# Reading a nanobody interface with ribosomal protein bS16

The target is small ribosomal subunit protein bS16 from Chloroflexus aggregans: MVKIRLRRTGKTKQPSYRIVVADSRSPRDGKFIETIGYYLPTRQPKVLEVNADRARYWLGVGAQPTDVVVKLLKRVNILDEQGKVVAES

The starting binder is a nanobody: EVQLVESGGGLVQPGGSLTLSCAASGSLSSLPAVAWYRQAPGKKRELVAGINSRGSPIYMDSVKGRFTISRDNAKNSVYLQMNSLRAEDTAVYYCAASSTGRYRLSYWGQGTLVTVSS

This is the structural model for those sequences.
Amino acid sequence: MVKIRLRRTGKTKQPSYRIVVADSRSPRDGKFIETIGYYLPTRQPKVLEVNADRARYWLGVGAQPTDVVVKLLKRVNILDEQGKVVAES
Amino acid sequence: EVQLVESGGGLVQPGGSLTLSCAASGSLSSLPAVAWYRQAPGKKRELVAGINSRGSPIYMDSVKGRFTISRDNAKNSVYLQMNSLRAEDTAVYYCAASSTGRYRLSYWGQGTLVTVSS
């Protein structure tokens, strides 16, 4: 199964995350397929950046976002409130 | 409603090649992407390769360099060229796509069997 999940980066007091596409059968630490975004919750202003074209592509081939990633994708309007993929405008 | 039909499976020796085809009854350009999945006996179905409506491919590491996905809009078909086949590539191969506006796959072919055996 291919998942879209957060991978923690940064220092203990300054957590940051990459939003990554990874195979759930692979070791968590050693392998991911692609980085599609970044989430920096402690920055001022807070940073949430997602490559919408890549997110839609991976969702379209059946990648499964984690619950946290679903919330982030809704915040940037890649998923709507019902969790459906929003079409490009 | 889109129907997907796979073909091209068969028995092949290790190191051999096969081309799988996925013919669609609807327009492929209306789908966000088309993917090939495979399922070996006793294993979970796994993504192999995908191609979006613009023709951009992705590959899982296990097949990168050996498999090539392509599309032919005139024939409304997606192809999987499989080279340097190994015993571990033995599986039923499925063509799949999601409906517009969803991230779950909703269209699946019936599958085509690929057996790699000496």

The site centres on a target helix spanning D53 to V61. Binder residues A33, N52 and I58 surround target Y57, while binder A35 and L105 meet target V61. Nearby, the framework covers target V2 and I33, and CDR3 reaches toward target K84 and V85.

All structures and binding outcomes here come from computation, and none is measured. Numbering runs sequentially along each chain, without an antibody scheme. Each candidate carries mutations in the binder and is compared with the reference, the best design so far.

## P57F and I58V

In CDR2, P57 only grazes target Y57. I58 lies against target Y57, W58 and V61, and its backbone hydrogen-bonds to that tyrosine. Do P57F and I58V reduce binding?

Yes, they are predicted to reduce it, and no reliable pose emerges. A shorter side chain at 58 or a looser backbone at 57 could be responsible.

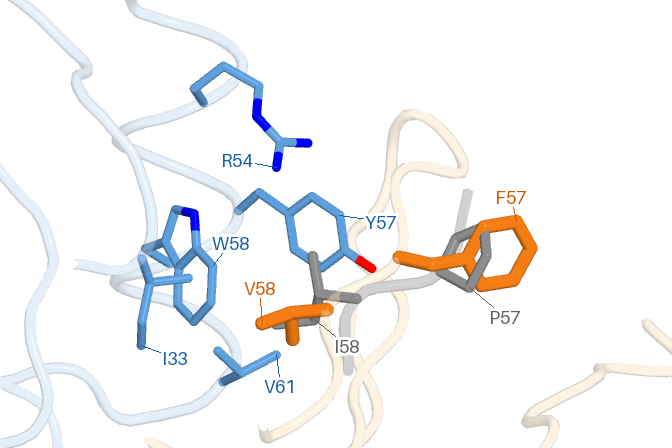
P57F and I58V are laid onto the earlier pose, with old side chains gray, new ones orange, and target residues, including Y57, W58 and V61, blue. These views use one predicted model apiece and draw its polar contacts as dashes; the description keeps to bonds found in a majority of the models.

## T100Y and R102E

In CDR3, T100 has no steady partner, and R102 sits near another positive charge, target K84. Judge the variant with T100Y and R102E: does binding drop?

No, predicted binding climbs, and this candidate becomes the reference. Y100 rests on target A87, and E102 forms a salt bridge with target K84. Turning repulsion into attraction plausibly helps, as may the added packing, but their shares cannot be separated.

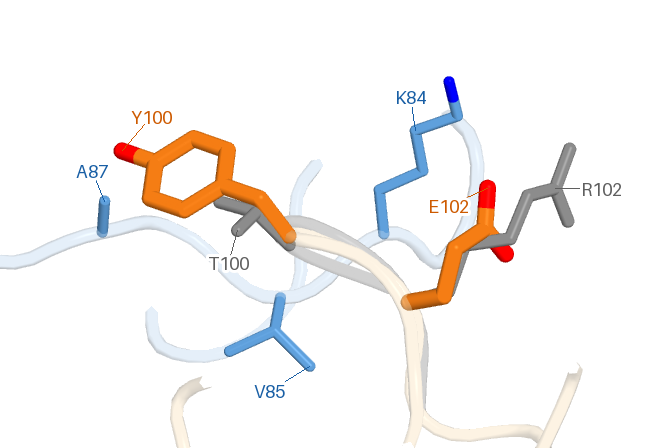
T100Y and R102E appear with target K84, V85 and A87.

## L105Q

L105 in CDR3 covers target V61 and G62. Does L105Q weaken binding?

Yes, the prediction is much weaker, with no dependable pose. A polar amide probably makes a poor substitute for leucine against this nonpolar patch.

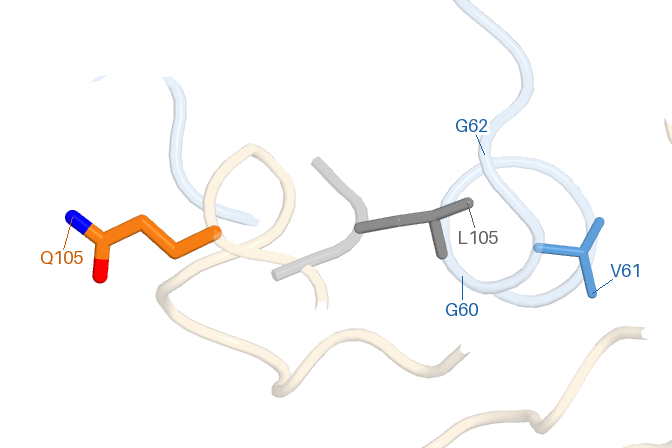
L105Q is overlaid on the earlier pose beside target G60, V61 and G62.

## S98E

S98 in CDR3 just brushes target G60. How would you describe the impact of S98E on binding?

Strongly negative, the prediction says. The binder's placement becomes uncertain, perhaps because a long, charged side chain finds neither room nor a partner so near the helix.

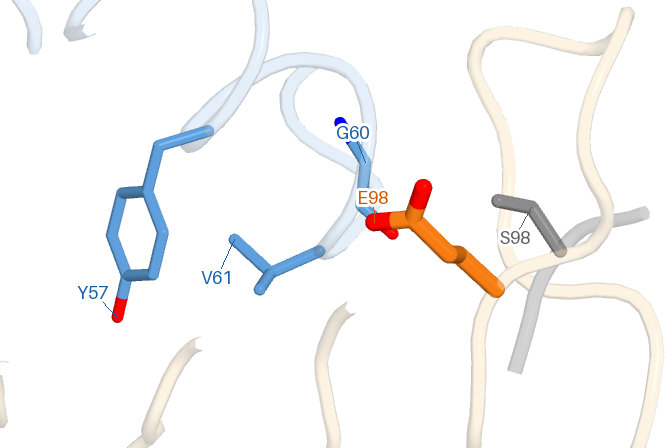
S98E is shown with target Y57, G60 and V61.

## I51T and Y103S

I51 in CDR2 scarcely meets target Y57, whereas Y103 in CDR3 lies against target L59, P65 and L79. Do I51T and Y103S represent an improvement in binding?

No, a large predicted regression, without a trustworthy pose. Removing the ring from a hydrophobic patch is a plausible cause, although T51 could also unsettle CDR2.

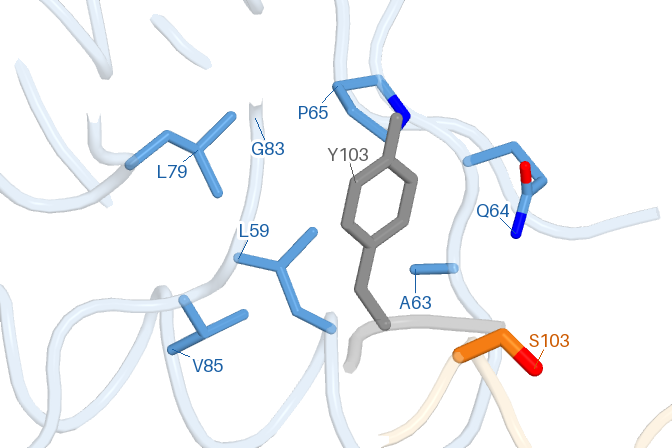
Y103S is laid onto the earlier pose among target L59, P65 and L79.

## E102Y

E102 holds the salt bridge to target K84. Does E102Y reduce binding?

Yes, computed binding falls sharply, and the pose is unresolved. Tyrosine cannot supply the charge pairing, which suggests that the acid matters. That may be only part of the reason, since the starting design finds a pose with arginine here.

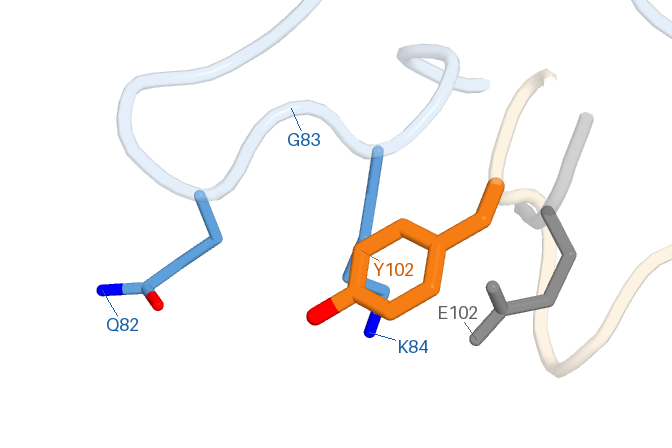
E102Y appears beside target Q82, G83 and K84.

## A35Y and I51M

A35 in CDR1 sets its methyl group against target V61, while I51 skims target Y57. Judge A35Y with I51M: does binding drop?

Yes, it is predicted to drop steeply, leaving no credible pose. Tyrosine may overfill the space at 35, though methionine's part is unknown.

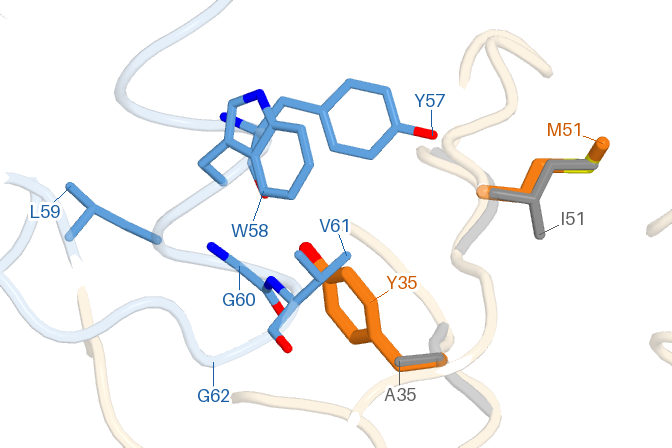
A35Y and I51M are overlaid on the earlier pose near target Y57 through G62.

## G50A

G50 in CDR2 hydrogen-bonds to target Y57 through its backbone. Does G50A weaken binding?

No, it strengthens predicted binding, and A50 joins Y100 and E102 in the reference. The hydrogen bond persists, and the new methyl group meets target V61, probably filling a small gap. The gain comes despite losses elsewhere: binder I58 gives up its bond to target Y57 and its contact with target V61, and binder Y103 leaves target L79.

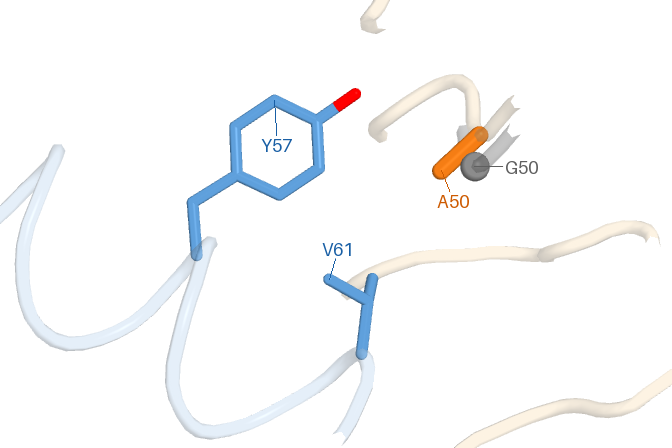
G50A is shown with target Y57 and V61.

## N52H and P57Y

N52 in CDR2 leans on target Y57 and bonds to it through the binder backbone; P57 hardly reaches it. What impact would you expect from N52H and P57Y?

A heavily negative one is predicted, and no clear pose remains. Either new ring might crowd the target tyrosine or reshape the loop around it.

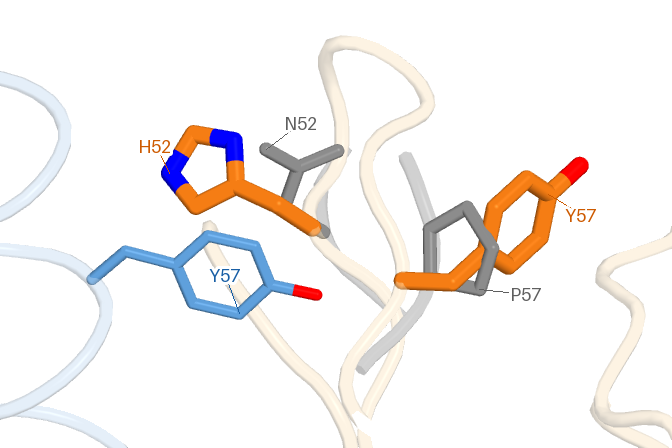
N52H and P57Y are laid onto the earlier pose around target Y57.

## A50F and R54N

A50 touches target V61 and keeps its backbone bond to target Y57. Binder R54, also in CDR2, has only glancing contact with target D53. Are A50F and R54N an improvement?

No, they are a severe regression in modelled binding, with no settled pose. A gap suited to a methyl group is probably too small for a phenyl ring, but the lost positive charge at 54 may contribute.

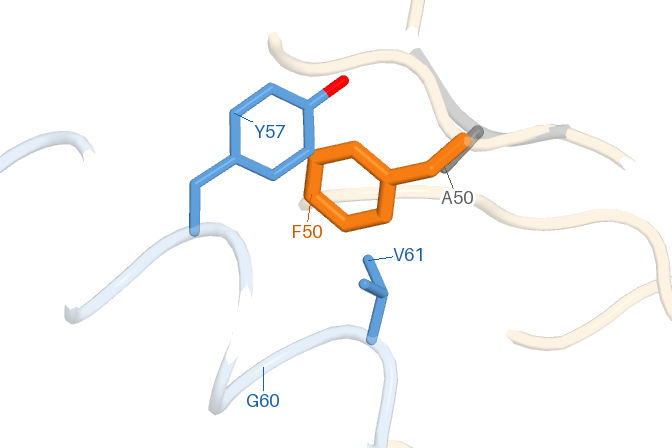
A50F is overlaid on the earlier pose with target Y57, G60 and V61.

## I58L

I58 now rests against target Y57 and W58. Does I58L reduce binding?

Yes, it reduces predicted binding. Leucine touches the same residues, so the contacts do not explain the loss. Isoleucine's branching may simply fit these rings better.

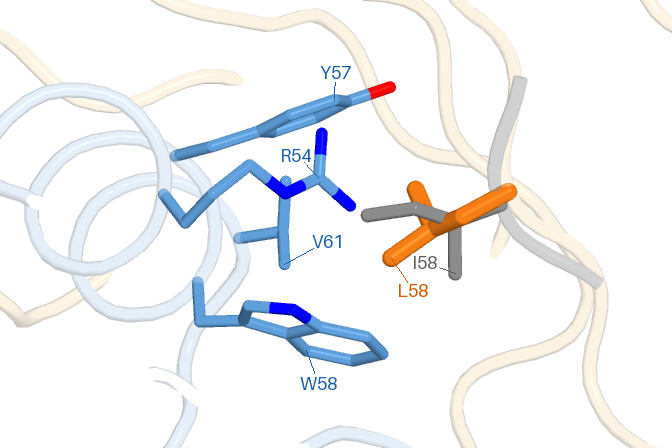
I58L appears with target R54, Y57, W58 and V61.

## N52I

N52 offers target Y57 both packing and a backbone hydrogen bond. Judge the N52I variant: does binding drop?

Yes, computed binding drops a long way, and the binder cannot be placed reliably. Isoleucine is nonpolar and branches close to the backbone, so it may distort this part of CDR2.

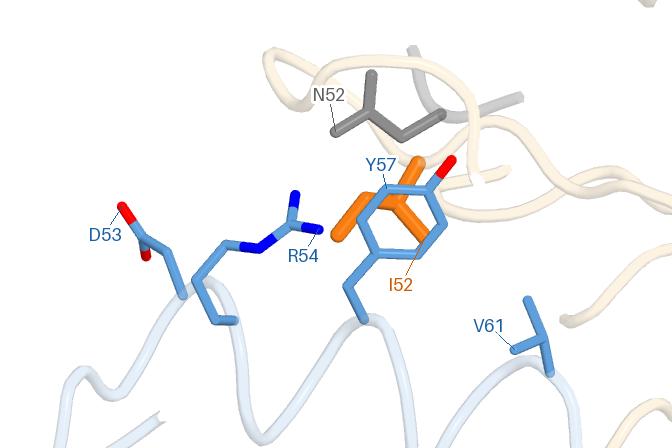
N52I is laid onto the earlier pose near target D53, R54 and Y57.

## A35V and I58V

A35 contacts target V61, and I58 contacts target Y57 and W58. Do A35V and I58V weaken binding?

Yes, greatly, according to the prediction, which offers no firm pose. Valine adds bulk at 35 and removes it at 58, and either change could spoil a close fit.

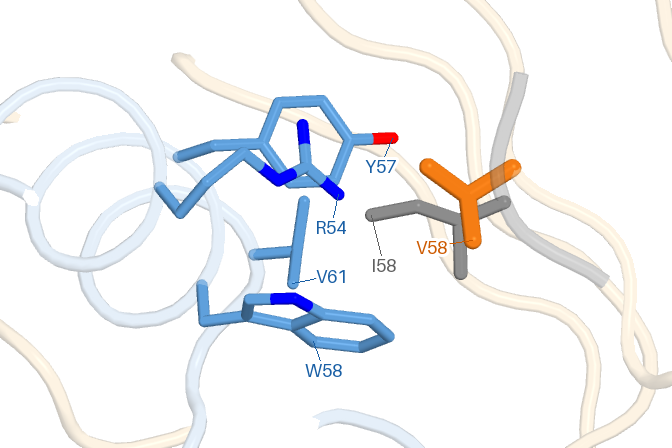
I58V is shown beside target Y57, W58 and V61.

## P32Y

P32 in CDR1 makes no lasting contact with the target. How would you describe the impact of P32Y?

Positive, by the prediction, and Y32 is carried into the reference. It packs against target R56 and Y57 and hydrogen-bonds to the backbone of target Y57. The likely benefit is that an idle position now engages the helix with both a ring and a polar group.

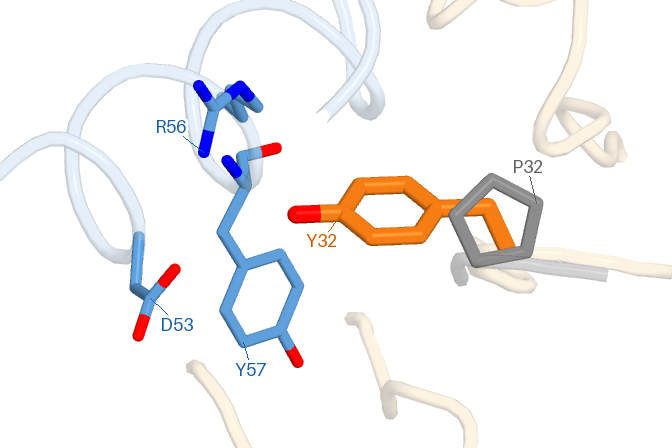
P32Y appears with target D53, R56 and Y57.

## I51F

In this reference, the backbone of I51 hydrogen-bonds to target Y57. Does I51F represent an improvement in binding?

No, a major computed regression, with the pose left in doubt. Since the contact uses the backbone, the larger side chain may act indirectly, disturbing the nanobody packing that positions CDR2.

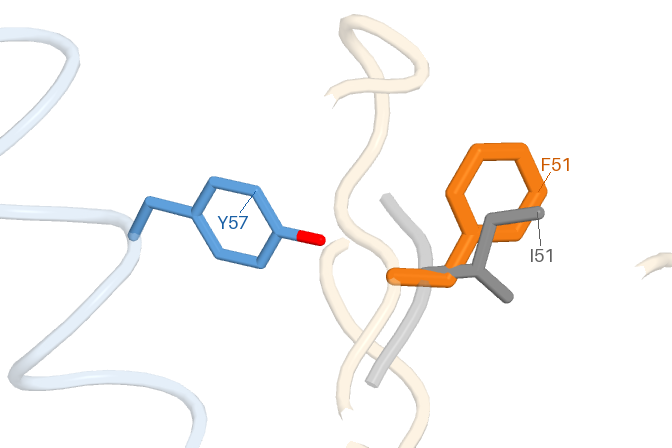
I51F is overlaid on the earlier pose beside target Y57.

## A50R

A50 sits against target V61. Does A50R reduce binding?

Yes, it is predicted to reduce it drastically, and no convincing pose appears. Arginine would presumably force a long, charged group into a small nonpolar space.

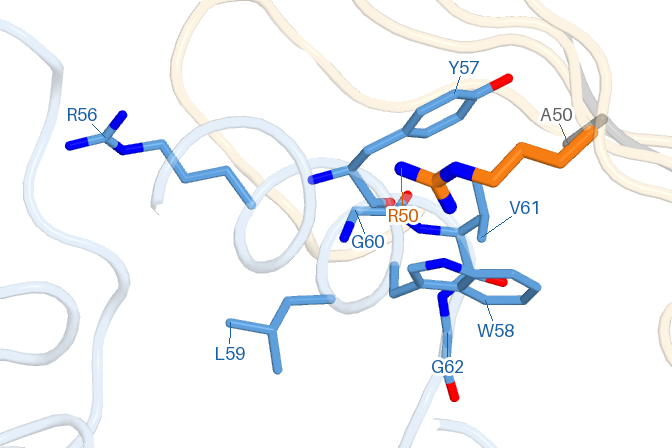
A50R is laid onto the earlier pose along target R56 through G62.

## Y32W

Y32 lies against target R56 and Y57 and bonds to the latter's backbone. Judge the Y32W variant: does binding drop?

Yes, modelled binding plunges, and the pose shifts. W32 contacts target L59, G60 and V85 instead. Binder A33 and I58 pick up target V61, and binder E46 meets target R25, but binder A33 leaves target Y57, and binder Y37 and I51 lose their hydrogen bonds to the helix. The larger ring, lacking a hydroxyl, apparently cannot sit where tyrosine does.

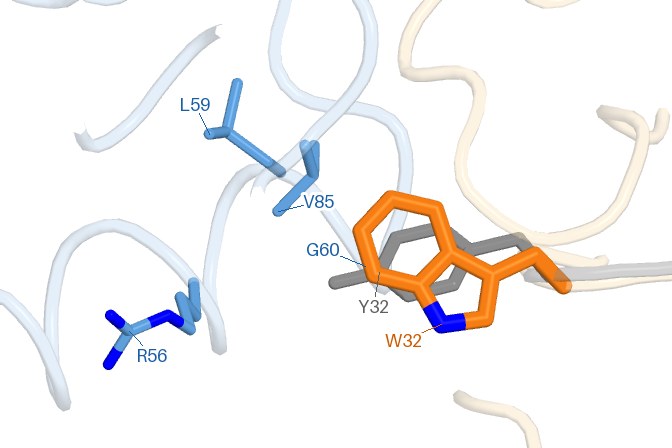
Y32W is shown with the old binder laid onto the new pose, near target R56, L59, G60 and V85.

## N52Y and I58Y

N52 and I58 both touch target Y57, and I58 also meets target W58. Do N52Y and I58Y weaken binding?

Yes, predicted binding is far weaker, with no assured pose. The space around the target's aromatic pair may be too tight for one or both added rings.

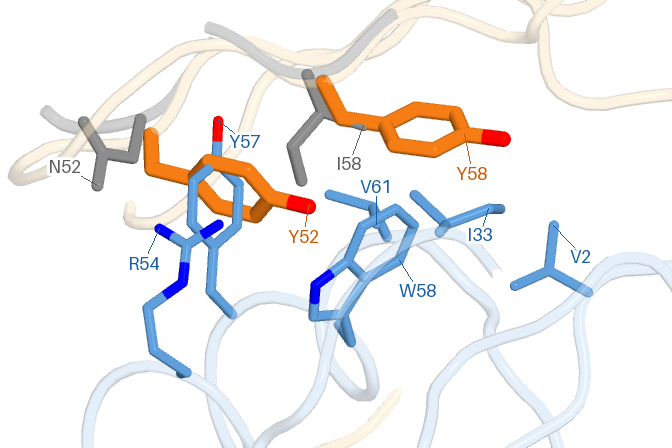
N52Y and I58Y are overlaid on the earlier pose with target Y57, W58 and V61.

## N52D and I58L

N52 still has its packing and backbone bond with target Y57, and I58 adjoins target Y57 and W58. How would you describe the impact of N52D with I58L?

Negative, most likely, as computed. Both new residues keep the old contacts, leaving the decline unexplained. I58L alone ranks below an earlier reference, so aspartate need not be the cause.

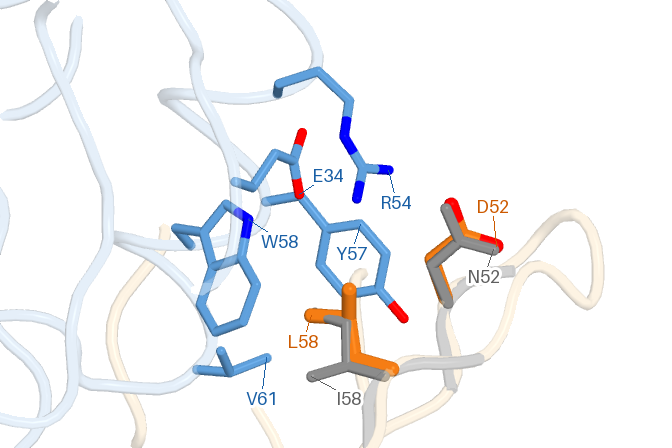
N52D and I58L appear with target R54, Y57 and W58.

## What the target wants from a binder

The best design carries P32Y, G50A, T100Y and R102E, and its predicted binding ranks far above the start: EVQLVESGGGLVQPGGSLTLSCAASGSLSSLYAVAWYRQAPGKKRELVAAINSRGSPIYMDSVKGRFTISRDNAKNSVYLQMNSLRAEDTAVYYCAASSYGEYRLSYWGQGTLVTVSS

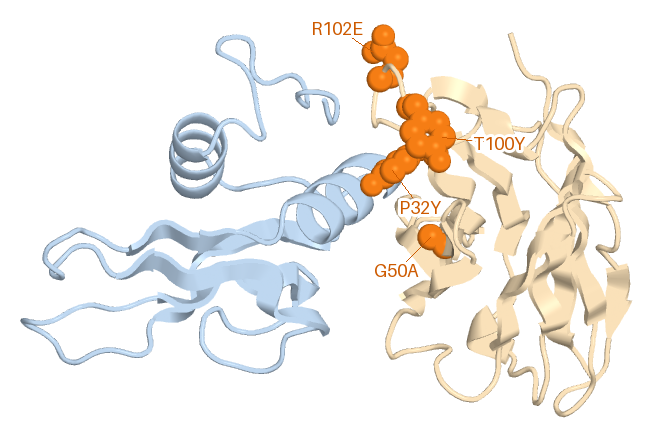
The whole complex shows the target in pale blue and the binder in pale orange, with side chains that differ from the start as orange spheres.

In this confidently modelled interface, target Y57 and V61 are the hubs. Around target Y57, the predictions favor binder tyrosine at 32, asparagine at 52 and isoleucine at 51 and 58, with backbone hydrogen bonds from binder 51, 52 and 56. Around target V61, they favor small alanines at binder 35 and 50 and a nonpolar leucine at 105. Binder Y37 and the compact S98 bond to the backbone of target V61 and G60, respectively.

At the edges, binder L47 and M60 cover target V2, and binder E46 and D61 form salt bridges with target R25 and K31. The ring of binder Y103 now lies against target R56, V85 and A87. The predictions also favor binder Y100 paired with an acidic 102, although neither keeps a steady contact in this last model.

They disfavor bulk at binder 50, glutamate at 98, glutamine at 105 and, judging only from paired mutations, growth at 35 or loss of the ring at 103. Even close substitutes, tryptophan at 32 or leucine at 58, lower expected binding. Above all, the predictions favor a close fit to the helix, with small side chains where it comes near and a tyrosine where there is room to reach it.